# Side-chain recognition between a minibinder and a DUF7693 domain-containing protein

The target is a DUF7693 domain-containing protein.

Target sequence: MPCLNARDVCQRLRDAALGVYPLRPGASHSGAGQVQVDIEGWQLLLDFDGRHLHHCQSCRSAEGDVWQLDTRQRFGTDPVSLLSTWELAQIEKLLKEAV

Starting binder sequence: SAEDARIAAFSRELNERSRRAKERIRRFGDDEMLRRMVERLDHSDERYAKLLAEADDFEDKMFILEDKADIIDFIIRDFEEYARILEALRRRRQ

Backbone model:
């Protein structure tokens, strides 16, 4: 099954939190309350308000597979909710630095 | 309706679960990590209240509440692991 799920996206975020891969600004322009980031070729659109990371809205892997947040499906749970609080805090630090 | 009563009861139970979790975390200690866990529960309460208010049918409402339950349970487990680590560190300092 060649599709991303929330656990795949969470693992990519976890890799950034642990310092395995750098978290960099993405190719697209950031809007208010959202930032796009690149984690080793994966593009993620994150709901970040400058202080807290709330959700991951969408993700495209380096291979071109896509995932989007869908609150109506159980298996489409927000990857950010699957991070430990320590991992979440590390990502928030990285996002503040990349802004 | 019976469906509305079920949603209201489940929502009330989850709100109480969240409140007790926050109280339990606050009673354990007051460091930045513990405060962030309480903030995650507060955010969850606010987000799911908005989603529930906007949902129209029973299946969507049940999905929303089941998702909230999973998040509360995850944060409680996150807290319990952190608490275990802190207690182990306190023993080593004695």
């Amino acid at each position: 099954m060649p599709c991303l799920n929330a656990r795949d996206v969470c693992q990519r975020l976890r890799d950034a939190a642990l310092g395995v891969y750098p978290l960099r600004p993405g190719a697209s322009h950031s809007g208010a309350g959202q930032v796009q980031v690149d984690i080793e070729g994966w593009q993620l659109l994150l709901d970040f308000d400058g202080r807290h990371l709330h959700h991951c809205q969408s993700c495209r892997s380096a291979e071109g597979d896509v995932w989007q947040l869908d609150t109506r499906q159980r298996f489409g749970t927000d990857p950010v909710s699957l991070l430990s609080t320590w991992e979440l805090a590390q990502i928030e630090k990285l996002l503040k630095e990349a802004v | 309706s019976a469906e509305d009563a079920r949603i209201a009861a489940f929502s009330r139970e989850l709100n109480e679960r969240s409140r007790r979790a926050k109280e339990r975390i606050r009673r354990f200690g007051d460091d930045e990590m513990l405060r962030r866990m309480v903030e995650r529960l507060d955010h969850s309460d606010e987000r799911y209240a908005k989603l529930l208010a906007e949902a129209d049918d029973f299946e969507d409402k049940m999905f929303i509440l089941e998702d909230k339950a999973d998040i509360i349970d995850f944060i409680i487990r996150d807290f319990e692991e952190y608490a275990r680590i802190l207690e182990a560190l306190r023993r080593r300092r004695q």

All structures and binding changes described here are computed predictions, not measurements.

1. The model suggests that the binder mutation D67N leaves affinity about where it was. In the binder's third helix, D67 only grazes target T77, whereas asparagine hydrogen-bonds to the backbone of target F75. The new bond brings no evident gain, and the starting sequence remains the working design.

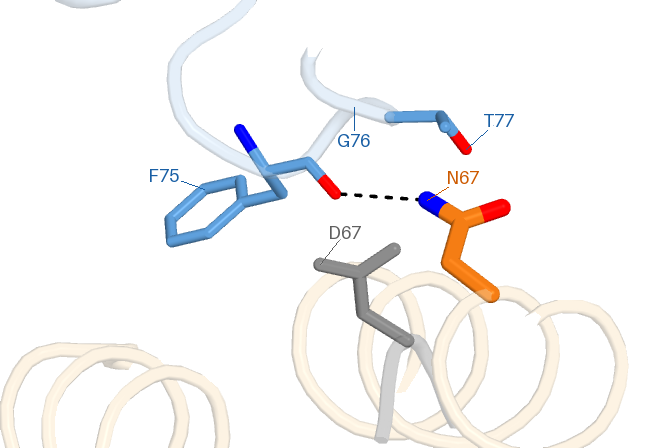
D67N near target F75, G76 and T77, with the old side chain gray, the new one orange and target residues blue. These views use one predicted model apiece and draw its polar contacts as dashes; the text goes by what most predictions agree on, which may be fewer bonds.

2. In simulations of the complex, the R40A mutant is predicted to bind far less favorably than the working design. From the binder's second helix, R40 hydrogen-bonds to the backbone of target V80 and L83 and to the T85 side chain, while lying against T85 and L88. Alanine has neither the reach nor the donor groups for this, and the model finds no reliable binding arrangement. R40 stays.

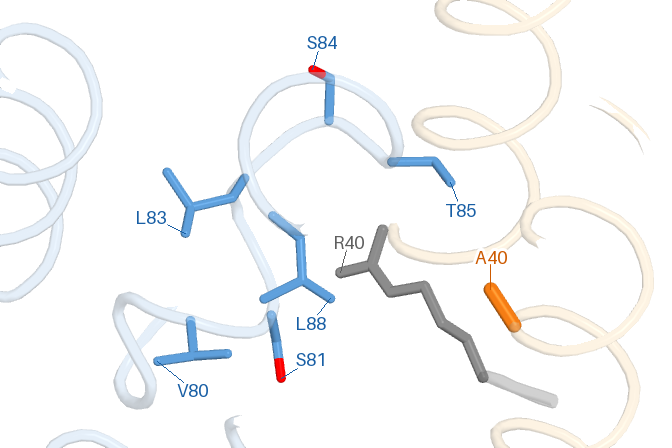
R40A with target V80, L83, T85 and L88.

3. With D78A, the predicted interaction is severely undermined. D78, in the binder's third helix, hydrogen-bonds to both the backbone and the side chain of target T85. With alanine the binder's placement becomes uncertain, which suggests that the carboxylate helps fix its position. The aspartate is retained.

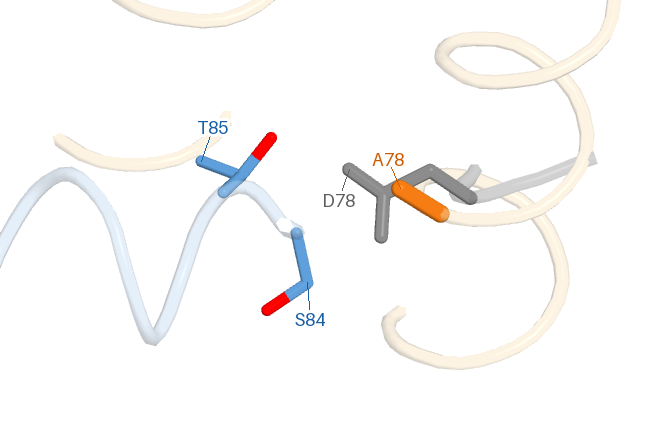
D78A beside target S84 and T85.

4. M37Y leaves modelled affinity essentially unchanged. Both methionine and tyrosine rest against target T85 from the second helix, so this site apparently has room for a ring. Elsewhere, binder R47 moves its hydrogen bond from target H55 to Q73, and binder D67 settles against target R74 and F75. The mutation is not adopted.

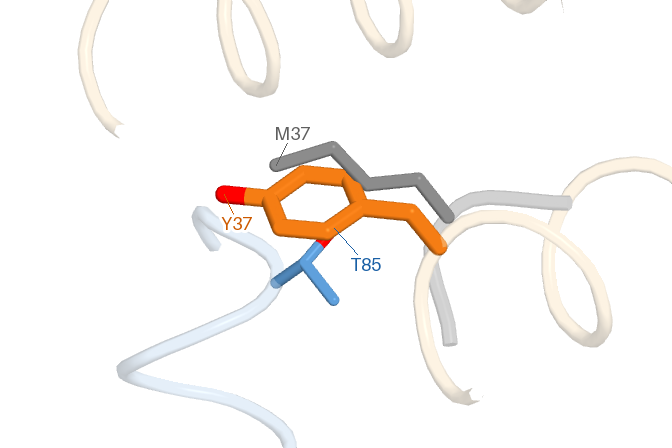
M37Y next to target T85.

5. The R40H mutant is computed to bind much less favorably than the working design, and no dependable complex emerges. Histidine can form hydrogen bonds, but its short, largely neutral side chain probably cannot span target V80, L83 and T85 as arginine does. Arginine is kept.

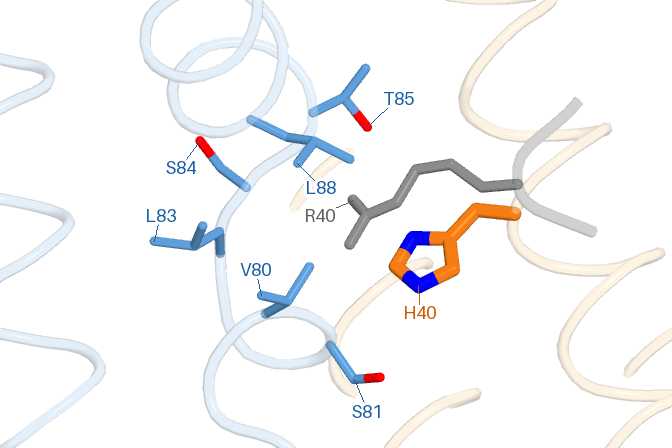
R40H with target V80, L83, T85 and L88.

6. Through M33L, the predicted interaction is reinforced. Leucine, in the second helix, covers the same target residues as methionine, T85 and W86, while binder R47 loses its hydrogen bond to target H55. These contacts do not explain the gain, although a less flexible hydrophobic side chain may cost less to hold in place. This mutant becomes the working design.

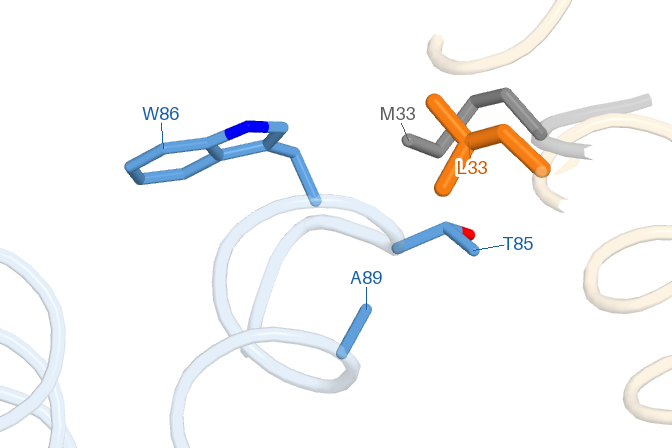
M33L near target T85, W86 and A89.

7. The model suggests that R36F leaves affinity far lower than before. R36, in the binder's second helix, lies along target H52 and T85 and forms a salt bridge with target E92. Phenylalanine offers bulk without charge, and the mutant cannot be placed with confidence. Lost charge pairing and a poorly fitting ring are both plausible causes. R36 remains.

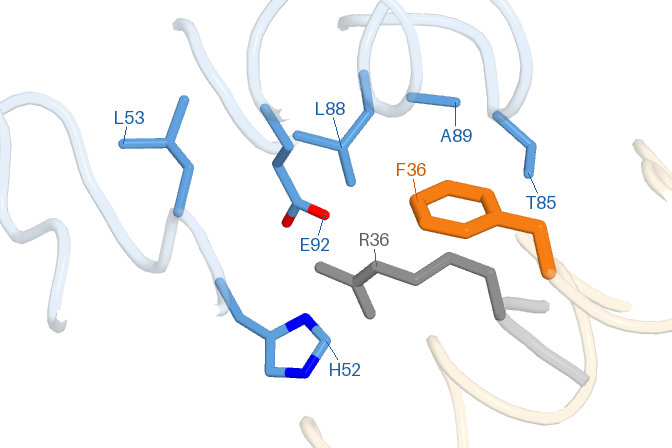
R36F with target H52, T85 and E92.

8. The D78E mutant is predicted to bind less favorably than the working design. Glutamate preserves the contact with target S84 and the hydrogen bonds to T85, and also leans on T85. Binder R36 meanwhile shifts from target H52 to A89. The extra methylene may keep these bonds only at the cost of a less comfortable fit, and the mutation is dropped.

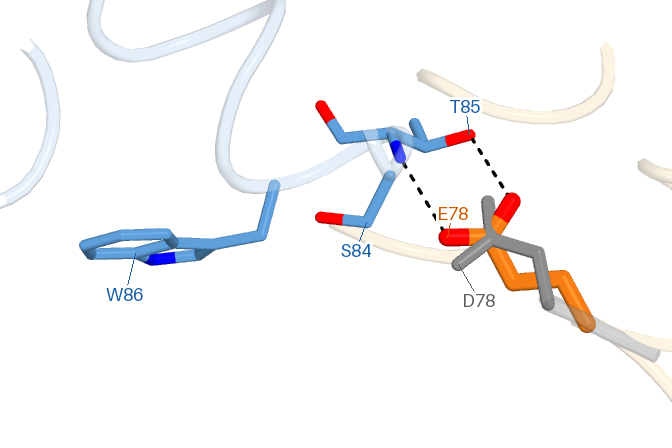
D78E beside target S84, T85 and W86.

9. With R40Y, the modelled interaction is greatly weakened, and the binder has no well-defined position. Tyrosine is long and carries a hydroxyl, but a rigid, neutral ring seems a poor substitute for the guanidinium group that engages the backbone of target V80 and L83. The working design is unchanged.

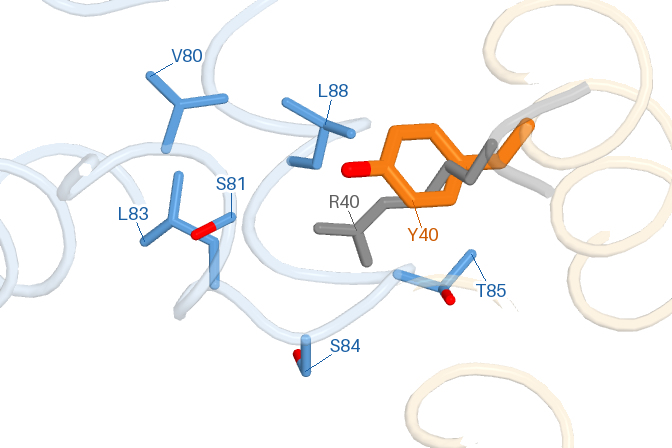
R40Y with target V80, L83, T85 and L88.

10. F74L leaves predicted affinity roughly where it was. Binder F74, in the third helix, lies over target L82, L83 and S84, whereas leucine only brushes S81, L82 and L83. Close contact by the ring thus seems dispensable in this design, although phenylalanine is retained.

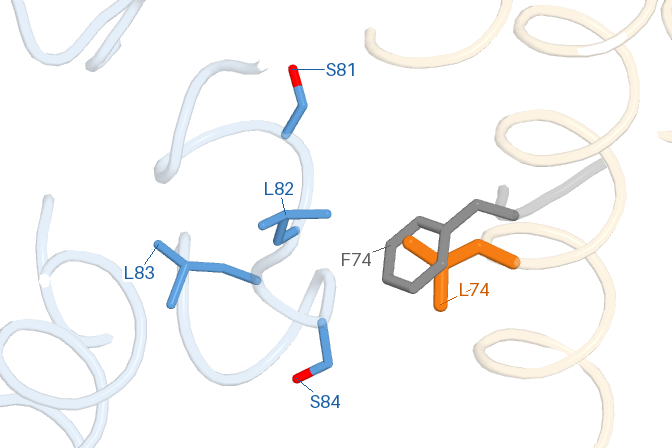
F74L with target S81, L82, L83 and S84.

11. From simulations of the complex, the M37A mutant is expected to bind far less favorably than the working design. Alanine scarcely reaches target T85, and binder E39 loses its salt bridge with target R51. New contacts from binder R36 to the target L53 backbone and from binder H43 to target H55 do not compensate. Since tyrosine is tolerated here, the likely requirement is enough bulk to cover T85. M37 stays.

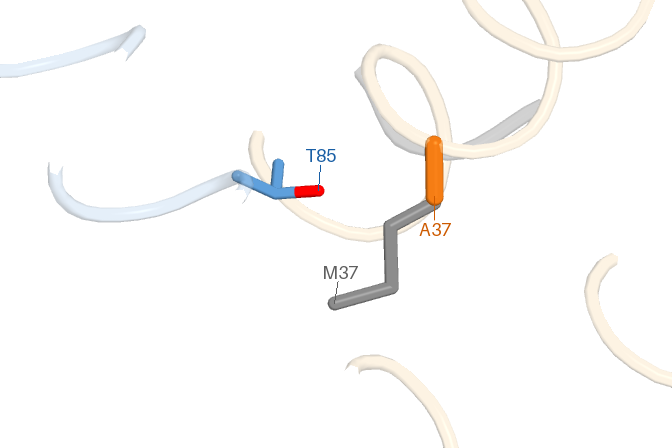
M37A next to target T85.

12. Under F74Y, the computed interaction is largely undisturbed. Tyrosine rests on target L82 and hydrogen-bonds to its backbone but gives up the contacts with L83 and S84, while binder H43 gains a hydrogen bond to target H55. The gains and losses may cancel, and the mutation is not carried forward.

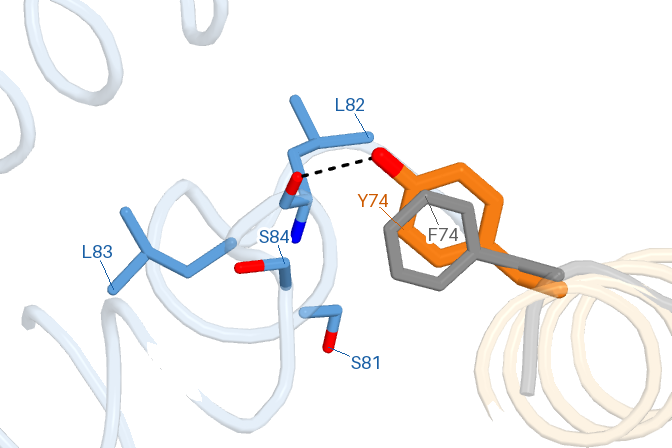
F74Y with target L82, L83 and S84.

13. The model suggests that I71F leaves affinity higher than before. In the working design, I71 of the third helix makes only glancing contact with target S81, whereas phenylalanine sits firmly against it. A side chain that extends farther from the helix plausibly closes a gap. The working design now carries M33L+I71F.

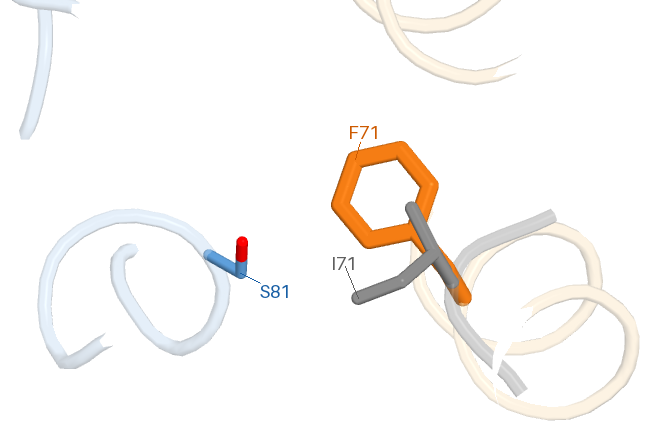
I71F beside target S81.

14. In the modelled complex, the F71Q mutant binds about as favorably as the working design. Glutamine lies against target F75 instead of S81. Binder H43 gains contact with target H52, and binder R40 no longer presses against target T85. Reach may therefore matter more than aromatic character at position 71. F71 is kept.

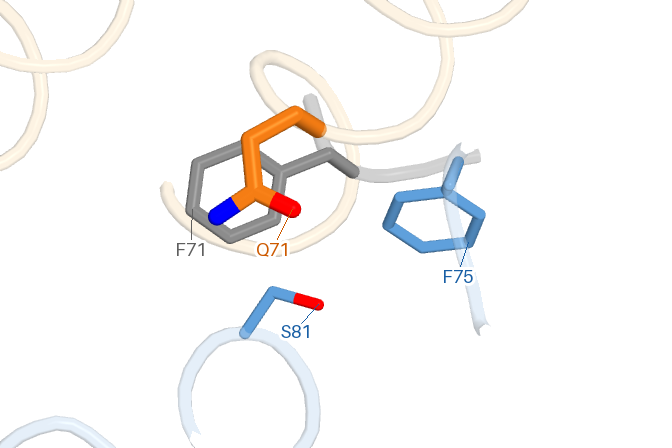
F71Q with target F75 and S81.

15. With D57S, the predicted interaction is strengthened. Position 57 lies in a binder loop, and neither residue makes lasting contact with the target. Elsewhere, binder Y48 and D67 gain hydrogen bonds to the backbone of target F75, binder D70 moves against F75, and binder F74 leaves target S84. The effect is presumably indirect, perhaps through loop shape or the removal of a negative charge. The working design becomes M33L+D57S+I71F.

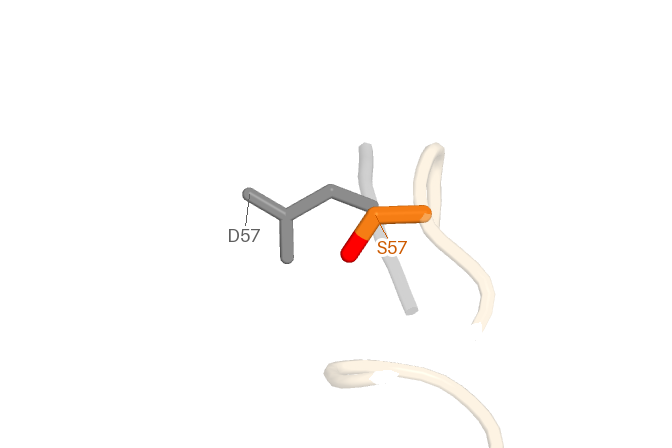
D57S, with no target residue close enough to be drawn.

16. F74I leaves modelled affinity lower than before. Binder F74 now rests on target F75 and L83, whereas isoleucine merely skims target S81. Binder F63 also loses contact with target R74, and binder F71 with target F75. Isoleucine's branching near the backbone may fit poorly, but leucine was tolerated in an earlier design, so shape and context cannot be separated. F74 stays.

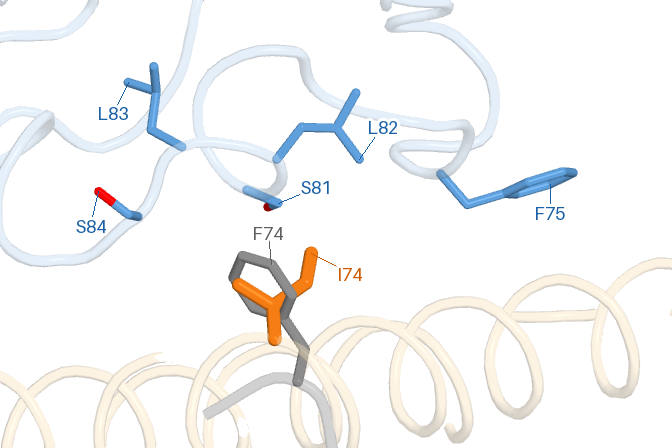
F74I with target F75, S81 and L83.

17. In simulations, the R40Q mutant is predicted to bind far less favorably than the working design. Glutamine keeps the hydrogen bond to target T85 and the contacts with T85 and L88, but not the bonds to the backbone of V80 and L83. Together with the alanine, histidine and tyrosine mutants, this points to arginine's long reach and charged donor group as the important features. R40 is retained.

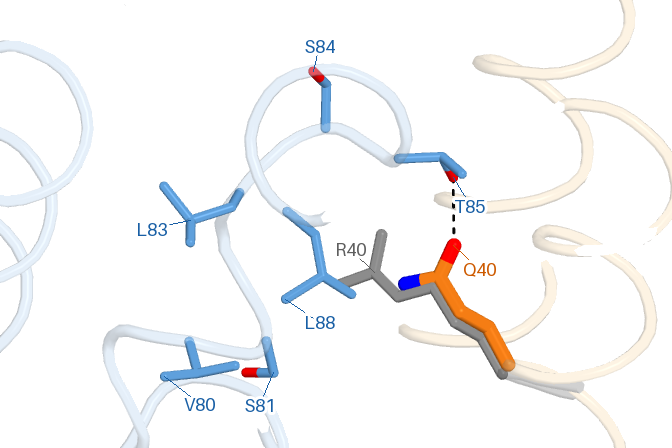
R40Q with target V80, L83, T85 and L88.

18. With F63I, the predicted interaction holds about steady. F63, in the binder's third helix, lies against target R74, which isoleucine hardly reaches. Binder D67 also loses its hydrogen bond and close contact with target F75. These contacts appear to contribute little individually, and the mutation is not adopted.

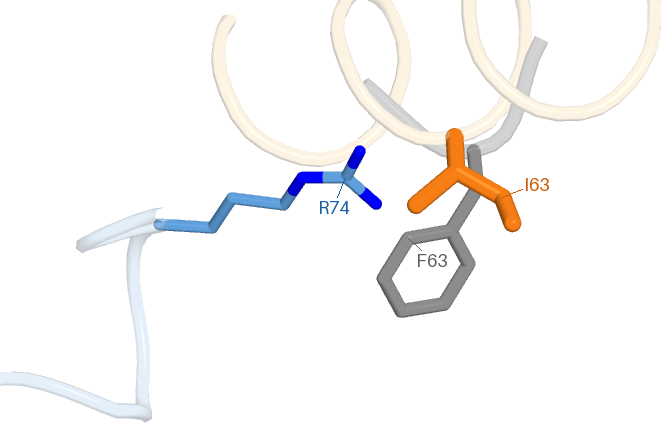
F63I next to target R74.

19. The model suggests that R36N leaves affinity far lower than before. Asparagine only grazes target T85 and A89, giving up the contact with H52 and the salt bridge with E92. As both a large aromatic and a small polar replacement fare badly, the site probably calls for length and positive charge together. R36 stays.

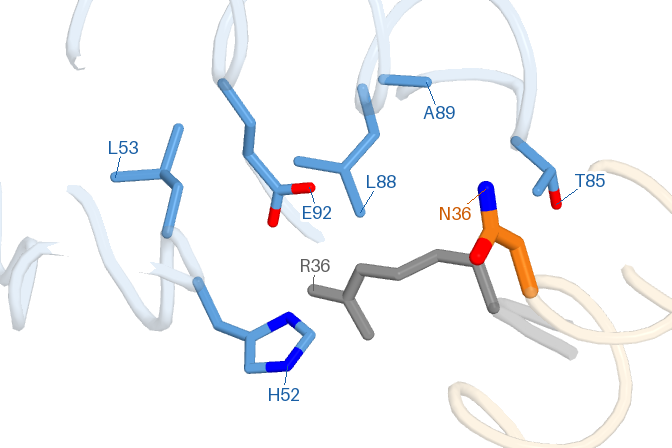
R36N with target H52, T85, A89 and E92.

The best design overall carries M33L+D57S+I71F. It is predicted to bind far more favorably than the starting design, and its interface is modelled with confidence.

Final binder sequence: SAEDARIAAFSRELNERSRRAKERIRRFGDDELLRRMVERLDHSDERYAKLLAEADSFEDKMFILEDKADFIDFIIRDFEEYARILEALRRRRQ

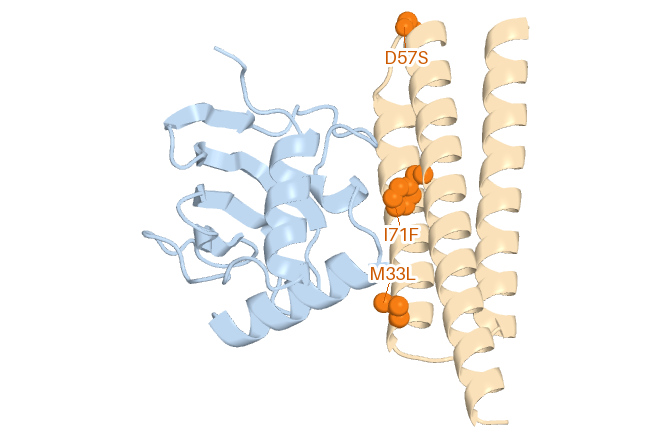
The whole final complex, with the target pale blue, the binder pale orange and the side chains that differ from the start as orange spheres.

The predictions favor a binder that surrounds target T85 with well-matched side chains. Binder position 40 needs arginine to reach the backbone of target V80 and L83, and position 36 needs arginine to pair with target E92. Position 78 does best with aspartate, which bonds to the backbone and side chain of target T85. Beside these polar anchors, the model prefers leucine to methionine at binder position 33, against target T85 and W86, and wants bulk at position 37, where methionine or tyrosine serves.

The region around target F75 and S81 appears more permissive. Binder position 71 favors a far-reaching side chain, phenylalanine or glutamine. Position 74 accepts phenylalanine, and in an earlier design leucine or tyrosine, while positions 63 and 67 tolerate the substitutions tried. Serine is preferred to aspartate at loop position 57, despite making no steady target contact.

The changes to avoid, by these predictions, are replacing binder R36 or R40, removing or lengthening the acidic side chain at 78, shrinking position 37 to alanine, and placing isoleucine at 74.